Student: The target is a histidine phosphatase family protein from Actinomycetota.

Target sequence: MLHVIRHGRTEANAAGLLLGHLDPELDDVGKRQALAVARAVGPVDRVISSPLLRTRRTAEAFTVRDGSHVEVDERWIEMDYGEFDGRALAEVSRETWEAWRADLDWAPPGGESHRALGLRVRAALKTCSRNRARVSSWWLHTYHPSRRPWPGP

Starting minibinder: MERLRIEVRGRTIRIELRRDGDVIIVEVFDEDAPPADDDRRVSVEIKVDNVTVADVSAAIRRGVELQAAWDGGDPPVELPDLTDEIRRFLQ

Co-folded model of the target and the binder:
Amino acid sequence: MLHVIRHGRTEANAAGLLLGHLDPELDDVGKRQALAVARAVGPVDRVISSPLLRTRRTAEAFTVRDGSHVEVDERWIEMDYGEFDGRALAEVSRETWEAWRADLDWAPPGGESHRALGLRVRAALKTCSRNRARVSSWWLHTYHPSRRPWPGP
Amino acid sequence: MERLRIEVRGRTIRIELRRDGDVIIVEVFDEDAPPADDDRRVSVEIKVDNVTVADVSAAIRRGVELQAAWDGGDPPVELPDLTDEIRRFLQ
């Protein structure tokens, strides 16, 4: 079984900001979340993280329990939001989100498209599935095309 | 895709079941979470090779238990019988 777990909270998440490749640390709540989830998951064969601080710090909670190390896989990194990175979620219009979801090839200026994200994440998943190993991975919210608006209405 | 809602310890939990190629994805959301925490989800993936109702049920339980742990809750979590909903999804 592969567990896909979101990183712990950062101050930027608490402030309602859109986060891509901006690299804030976990806040105190995020550190507690990471420890709680690591305890609940229990022993795992592998811990894989994106290169971002928030995901690596969350993944480290798993290694404290069993002495394993965090593997980093760049393909699991959050979407590059380009010029949208760090914007308040409330400042991105519903029309912008809907247009963005309707066109898999559209990308924010300086960022990446949903199609590009999907291809690299799918490739990373195939690697995990081939080993029959129990794989735990950490990354920022994996963006899949969703029928729900972001953030949910 | 199959979308389910259950009540767990007074919270509304939404469960989304979908297939992506050879993988079944179970995503768990806390609908009562504050807006600043609306990204608190747990995904559990099942490799598809003769997947049973029991396999999907175990993944749902795991996802709900991990979501409860994220919110500081204690396992075990009592879940309703979702057999018919899971069968509908697997057809």
């Amino acid at each position: 079984m592969l567990h896909v777990i979101r990183h712990g909270r950062t101050e930027a998440n608490a402030a309602g900001l859109l986060l891509g490749h901006l690299d804030p640390e976990l806040d105190d709540v995020g550190k507690r979340q990471a420890l709680a989830v690591a305890r609940a998951v229990g022993p795992v064969d592998r811990v894989i993280s994106s290169p971002l601080l928030r995901t690596r710090r969350t993944a480290e909670a798993f290694t404290v329990r069993d002495g394993s190390h965090v593997e980093v896989d760049e393909r699991w990194i959050e979407m590059d939001y380009g010029e949208f990175d760090g914007r308040a979620l409330a400042e991105v219009s519903r029309e912008t989100w809907e247009a963005w979801r309707a066109d898999l090839d559209w990308a924010p200026p300086g960022g990446e498209s949903h199609r590009a994200l999907g291809l690299r994440v799918r490739a990373a998943l195939k690697t995990c599935s081939r080993n029959r190993a129990r794989v735990s991975s950490w990354w920022l919210h994996t963006y899949h095309p969703s029928r729900r608006p972001w953030p949910g209405p | 895709m199959e979308r389910l809602r259950i009540e767990v310890r007074g919270r509304t939990i939404r469960i989304e079941l979908r297939r992506d190629g050879d993988v079944i994805i179970v995503e768990v959301f806390d609908e009562d979470a504050p807006p600043a925490d609306d990204d608190r989800r747990v995904s559990v993936e099942i490799k598809v090779d003769n997947v049973t109702v029991a396999d999907v049920s175990a993944a749902i339980r795991r996802g709900v238990e991990l979501q409860a742990a994220w919110d500081g809750g204690d396992p075990p979590v009592e879940l309703p019988d979702l057999t018919d909903e899971i069968r509908r999804f697997l057809q």

Tutor: All structures and binding effects discussed here are predicted by computation, not measured in experiments.

Student: The first design is R41V/W70Y. The binder's strand residue R41 grazes target R6 and H141, while its helix residue W70 rests against target I5 through G8, Q33 and V37. How does it fare?

Tutor: It outperforms the start in silico and becomes the incumbent, the design that replacements build on. In a shifted pose, V41 pairs backbones with target R6, and Y70 hydrogen-bonds to target Q33 and the H7 backbone. Longer strand pairing, the new hydroxyl or both may help.

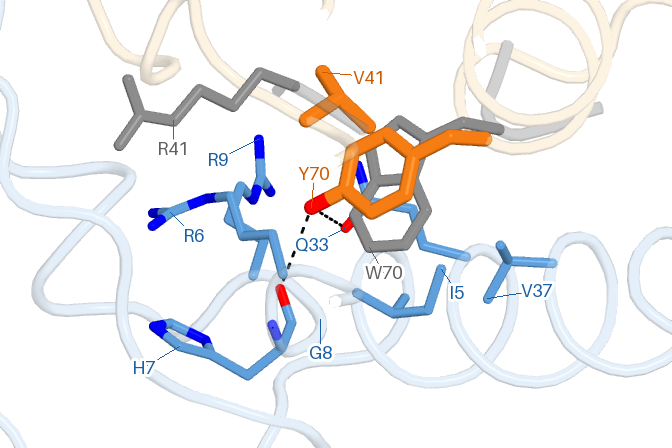
R41V/W70Y beside target R6, H7 and Q33, with old side chains gray, new ones orange and target residues blue. In every panel, a dashed line is a polar contact in that particular model; the text counts only contacts that most of the models share.

Student: What about E16D/R62W? Binder E16, on a strand, skims target R148. R62, on the binder's helix, hydrogen-bonds to target H3 and the backbone of A40 and V41.

Tutor: This is predicted to be severely damaging, and no reliable bound arrangement emerges. Tryptophan probably cannot reproduce arginine's spread of hydrogen bonds, though E16D may contribute.

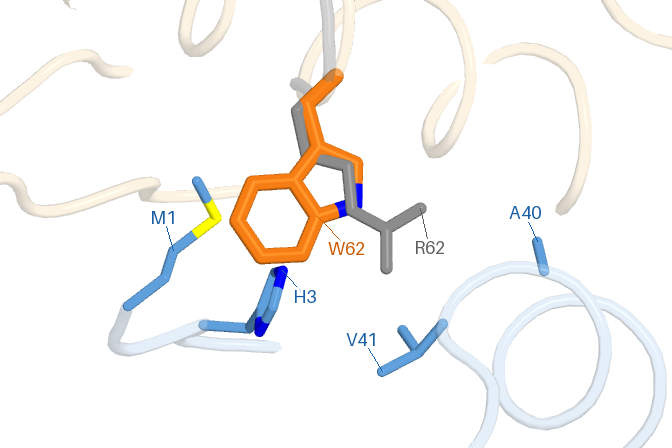
R62W overlaid on the earlier pose, near target H3, A40 and V41.

Student: And E45D/Y70K? The binder's strand residue E45 pairs with and leans against target L2, while Y70 bonds to target H7 and Q33.

Tutor: It underperforms badly in silico, leaving no trustworthy pose to inspect. Lysine lacks the aromatic ring and aspartate suits strands poorly, so either could be responsible.

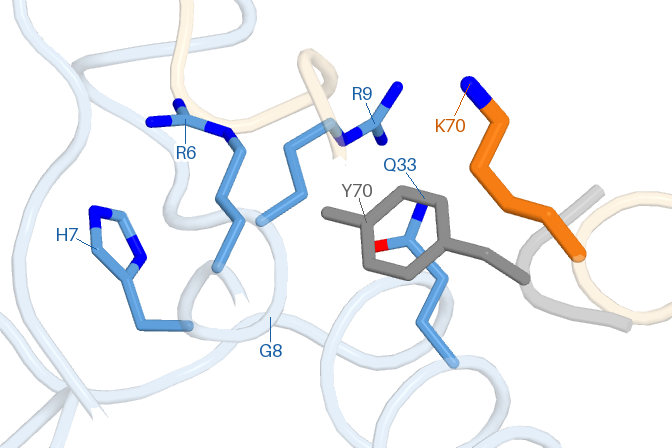
Y70K overlaid on the earlier pose, near target H7 and Q33.

Student: R14V/R18Y alters the binder's second strand. R14 lies near the like charge of target R148, and R18 has no regular partner.

Tutor: The pair is predicted to be damaging. Y18 meets target H144, but the binder shifts, and its Y70 gains contact with target V37 while losing the Q33 hydrogen bond. That loss may outweigh any relief from repulsion.

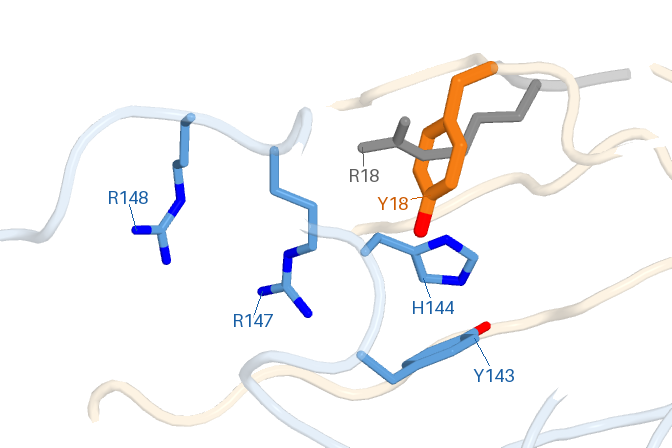
R18Y near target Y143, H144 and R148.

Student: What does R18D/A36I do? Binder R18 has no lasting contact, and loop residue A36 brushes target N13.

Tutor: It is predicted to be tolerated, with no real change, so the incumbent stays. The pose moves and I36 reaches target G16, apparently to little benefit, while D18 remains unengaged.

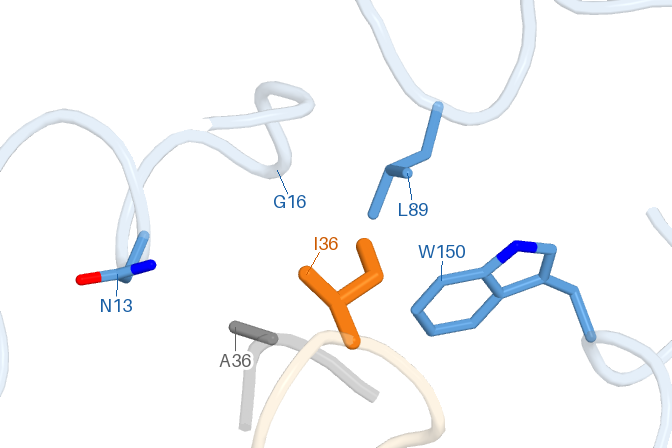
A36I near target N13 and G16, with the old binder overlaid on the new pose.

Student: Consider P35Y/S43T. Binder loop residue P35 holds nothing steadily, while strand residue S43 pairs backbones with target V4 and lies against it.

Tutor: This design is predicted to be advantageous and becomes the incumbent. The pose adjusts, Y35 settles against target R6 and R9, and T43 keeps serine's contacts. The ring may add useful surface and threonine may steady the strand, but their effects cannot be separated.

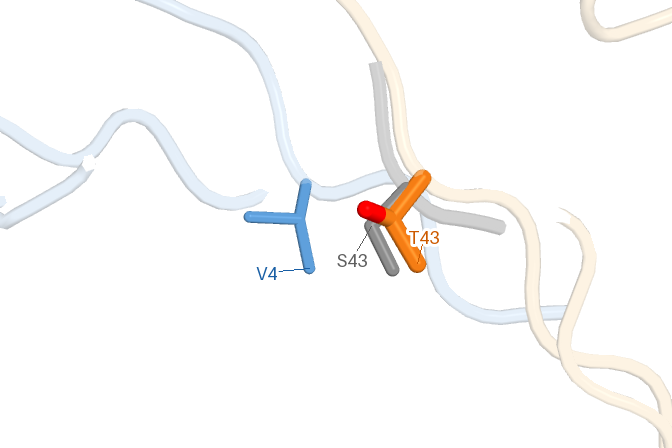
S43T beside target V4.

Student: How about R19L/Y70S? Binder strand residue R19 has no stable contact. Y70 lies against target R6 and Q33 and bonds to H7 and Q33.

Tutor: In silico, it underperforms by a wide margin. L19 finds no partner, S70 scarcely reaches target Q33, and the displaced binder loses packing against target M1, I5 and R6, although its D39 gains a bond to R6. A hydroxyl seems insufficient without tyrosine's reach and bulk.

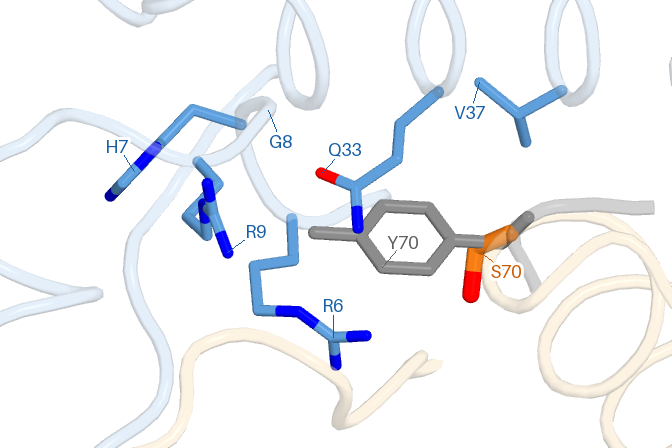
Y70S near target R6, H7 and Q33.

Student: In E7R/V44L, E7 on the binder's first strand has no steady partner, and V44 on its pairing strand touches target M1.

Tutor: This one outperforms the incumbent in silico, and both replacements carry forward. L44 touches target H3 as well as M1, binder T43 gains target W150, and binder E45 bonds to target S129. Leucine's longer reach is a plausible cause, though R7, still unengaged, could act indirectly.

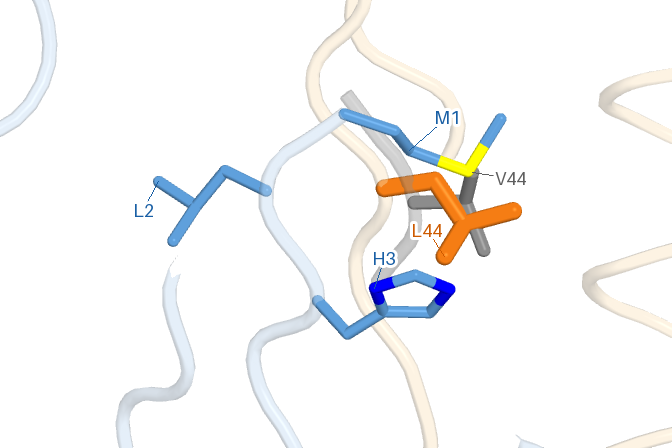
V44L beside target M1, L2 and H3.

Student: What of K47E/A68V? Neither the binder's strand residue K47 nor its helix residue A68 consistently touches the target in the incumbent.

Tutor: Together they are predicted to be damaging. Neither new residue makes steady contact, and binder E45 loses its bond to target S129. The contacts offer no clear explanation.

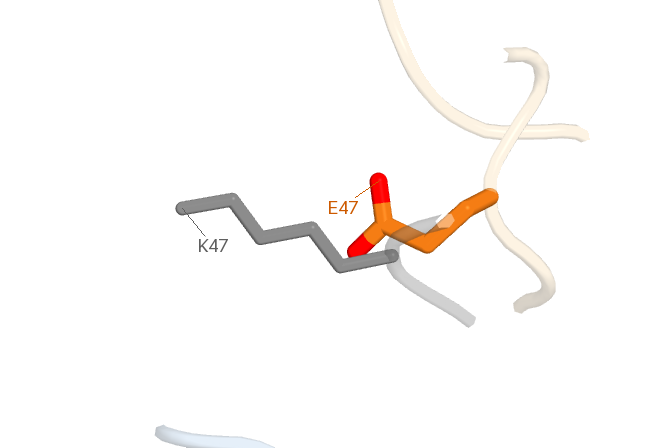
K47E, with no target residue close enough to draw.

Student: A33D/D39E changes two binder loop residues that currently lack firm contacts. What follows?

Tutor: It performs about level with the incumbent in silico and is not kept. Both new residues form salt bridges with target R6, while contacts with target N13 and S129 lapse. Exposed salt bridges often gain little over interactions with water, which may apply here.

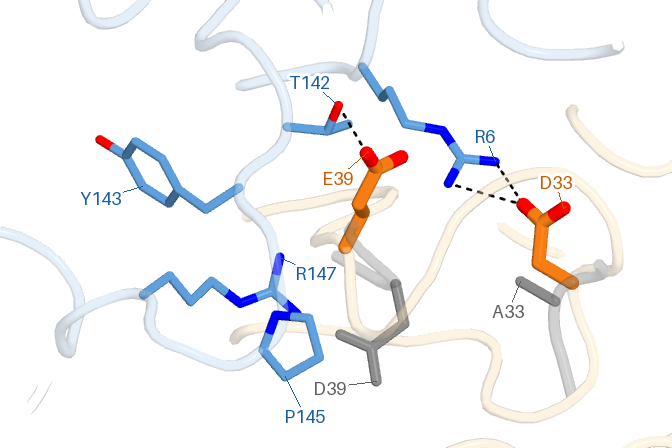
A33D/D39E near target R6, T142 and Y143.

Student: And D39E/R40P? Binder D39 is unengaged, and its loop neighbor R40 lightly touches target R6, Y143 and R148 through W150.

Tutor: The prediction is a tolerated change, leaving the incumbent in place. In a shifted pose, P40 only grazes target R6, while binder E39 and D37 form salt bridges with it. E39 also approaches the negative target E78, and contacts with target N13 and S129 disappear, so gains and losses may cancel.

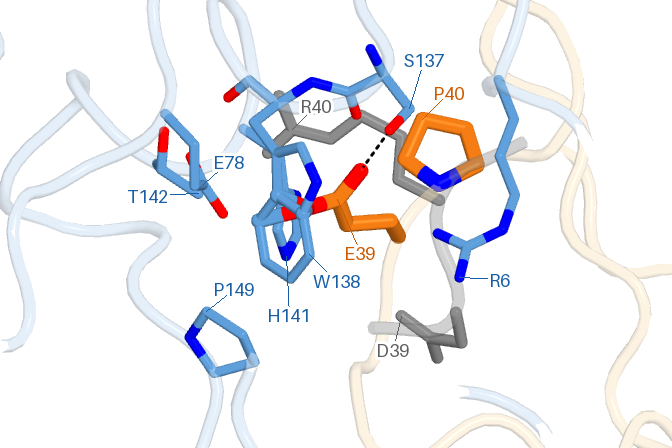
D39E/R40P near target R6 and E78.

Student: D37R/R40Y is in the same binder loop. D37 rests on target L89, and R40 has those same light contacts.

Tutor: It underperforms in silico. R37 retains target L89, but Y40 merely skims target V4 through R6 and L140. The pose moves, separating binder Y35 from target R9 and N13, and binder I25 from target W150. Disturbed loop packing may be the cost.

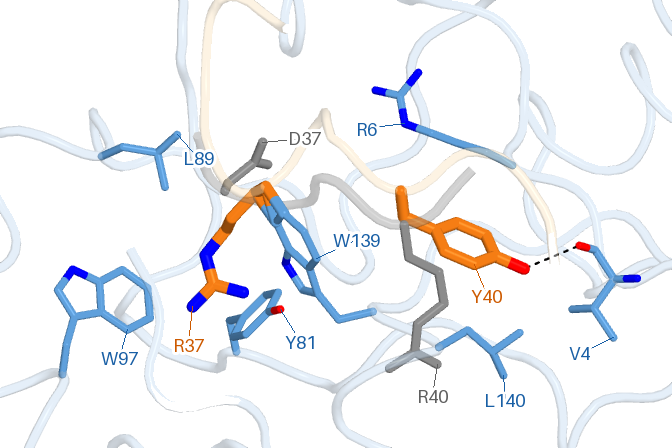
D37R/R40Y near target V4, R6, L89 and L140.

Student: What happens with R62K/A69D on the binder's helix? R62 bonds to target H3, A40 and V41, and A69 just reaches target A36 and A40.

Tutor: Heavy damage is predicted, with no dependable pose. Lysine keeps the charge but lacks arginine's branched hydrogen-bonding group, which may be what counts. Aspartate beside the target's nonpolar alanines could also hurt.

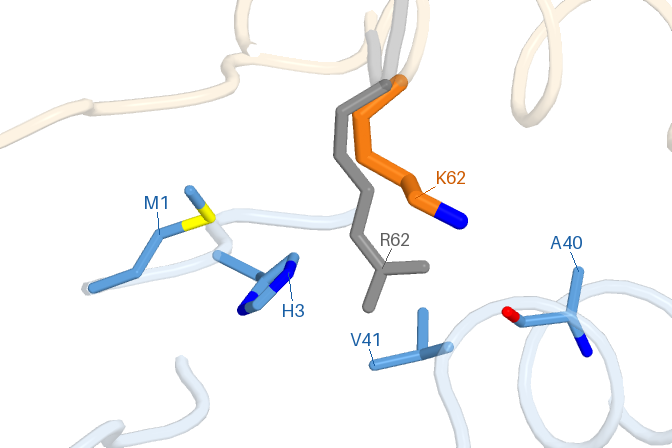
R62K overlaid on the earlier pose, near target H3, A40 and V41.

Student: Take Y35H/R40N. Binder Y35 lies against target R9, N13 and A14, while R40 brushes target R6 and the region around P149.

Tutor: This design underperforms the incumbent in silico. H35 holds no steady contact, N40 grazes target R6 and H141, and the shifted binder loses packing against target V4 and W150. The smaller, more polar histidine may cover tyrosine's patch poorly, though R40N could share the blame.

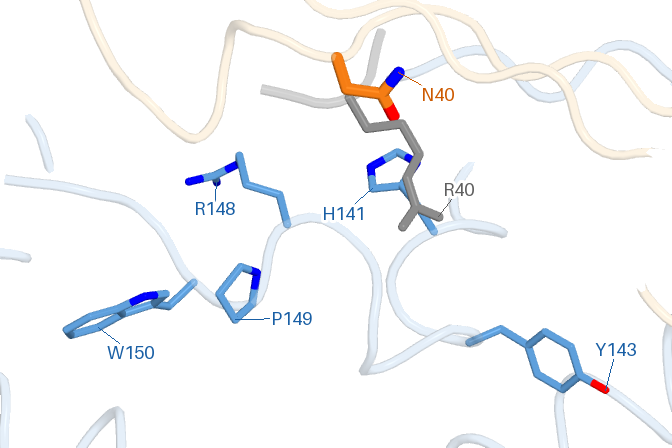
R40N near target H141, P149 and W150.

Student: How does E16L/R62L fare? Binder E16 now skims target P149, and R62 still bonds to target H3, A40 and V41.

Tutor: It is predicted to be very damaging, and the binder cannot be placed with confidence. Leucine's side chain makes no hydrogen bonds. Like tryptophan and lysine, it points to a need for arginine, although each comes with another replacement.

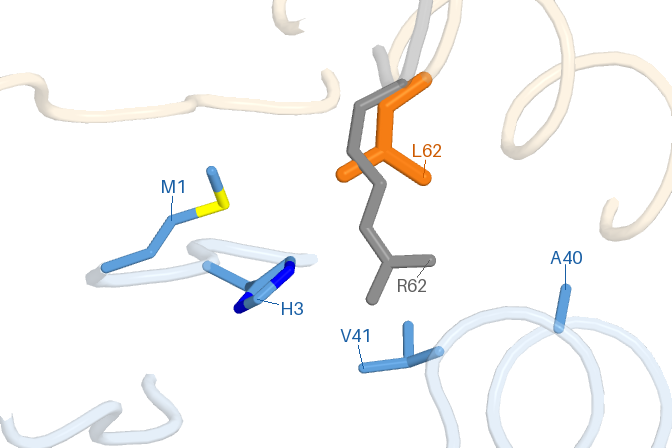
R62L overlaid on the earlier pose, near target H3, A40 and V41.

Student: And Y35W/D38P in the binder's loop? Y35 covers target R9, N13 and A14, and D38 has glancing contact with target R6 and T142.

Tutor: It underperforms sharply in silico. W35 keeps only target R9, and P38 grazes target R6. The shifted binder gains bonds to R6 but loses target L89 and W150. A larger ring, a rigid proline or both may distort the loop's fit.

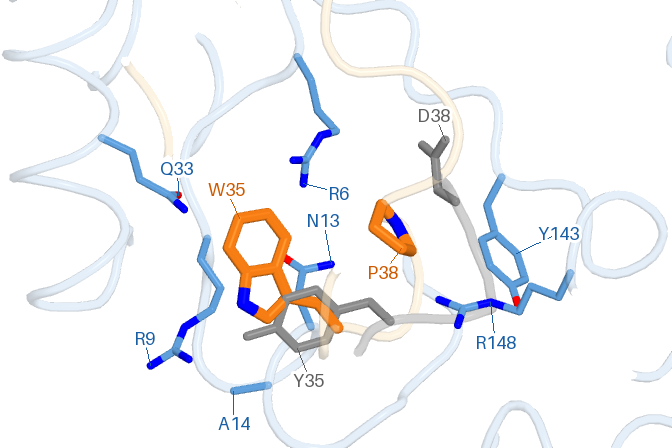
Y35W/D38P near target R6, R9, N13 and A14.

Student: What about A36G/E45N? Binder A36 now has no steady partner, while E45 pairs with target L2 and bonds to S129.

Tutor: These replacements are predicted to be damaging. N45 keeps target L2 but loses S129, and G36 only brushes target N13, G16 and L89. The pose shifts, gaining packing at target T142 but losing it at L89 and W150. A looser loop or a less stable strand could explain it.

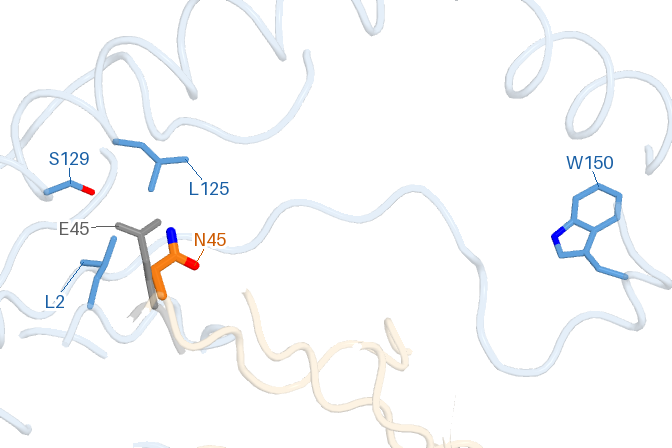
E45N near target L2, L125 and S129.

Student: And A36I/T43F? Binder A36 is unengaged, and T43 pairs with target V4 while touching V4 and W150.

Tutor: The pair is predicted to be tolerated, without a gain, so the incumbent stands. I36 meets target G16 and L89, and F43 preserves the V4 pairing, but packing against target W150 is lost. The new contacts may offset that loss.

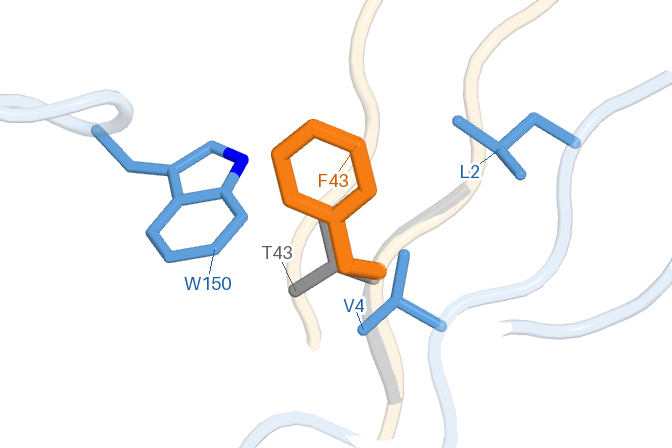
T43F beside target L2, V4 and W150.

Student: Which design is best overall?

Tutor: The one carrying E7R/P35Y/R41V/S43T/V44L/W70Y. It far outperforms the start in silico and has a confidently predicted interface.

Final sequence: MERLRIRVRGRTIRIELRRDGDVIIVEVFDEDAPYADDDRVVTLEIKVDNVTVADVSAAIRRGVELQAAYDGGDPPVELPDLTDEIRRFLQ

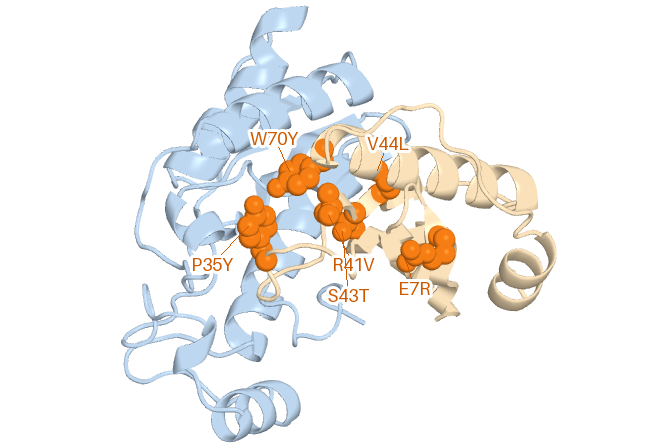
The final complex, with the target pale blue, the binder pale orange and side chains that differ from the start as orange spheres.

Student: So what does this target want from a binder?

Tutor: The predictions favor a binder strand whose positions 41, 43 and 45 pair backbones with target R6, V4 and L2. Strand-friendly residues suit it: valine at 41, threonine at 43, where phenylalanine also appears tolerated, and glutamate at 45. Alongside them, the binder's nonpolar V42, L44 and I46 cover target I5, H3 and M1.

On the binder's helix, they favor arginine at 62 to bond with target H3 and the A40 and V41 backbone, leucine at 66 against A40 and V41, and tyrosine at 70 to reach target R6, H7 and Q33. In the binder's loop, they favor tyrosine at 35 against target R9, N13 and A14.

Because replacements come in pairs, these individual preferences are inferences. Still, the predictions argue against replacing binder R62, putting lysine or serine at 70, exchanging Y35 for histidine or tryptophan, or shortening E45. Extra loop salt bridges to target R6 bring no net predicted gain, so the priority is to preserve the paired strand, the arginine and both tyrosines.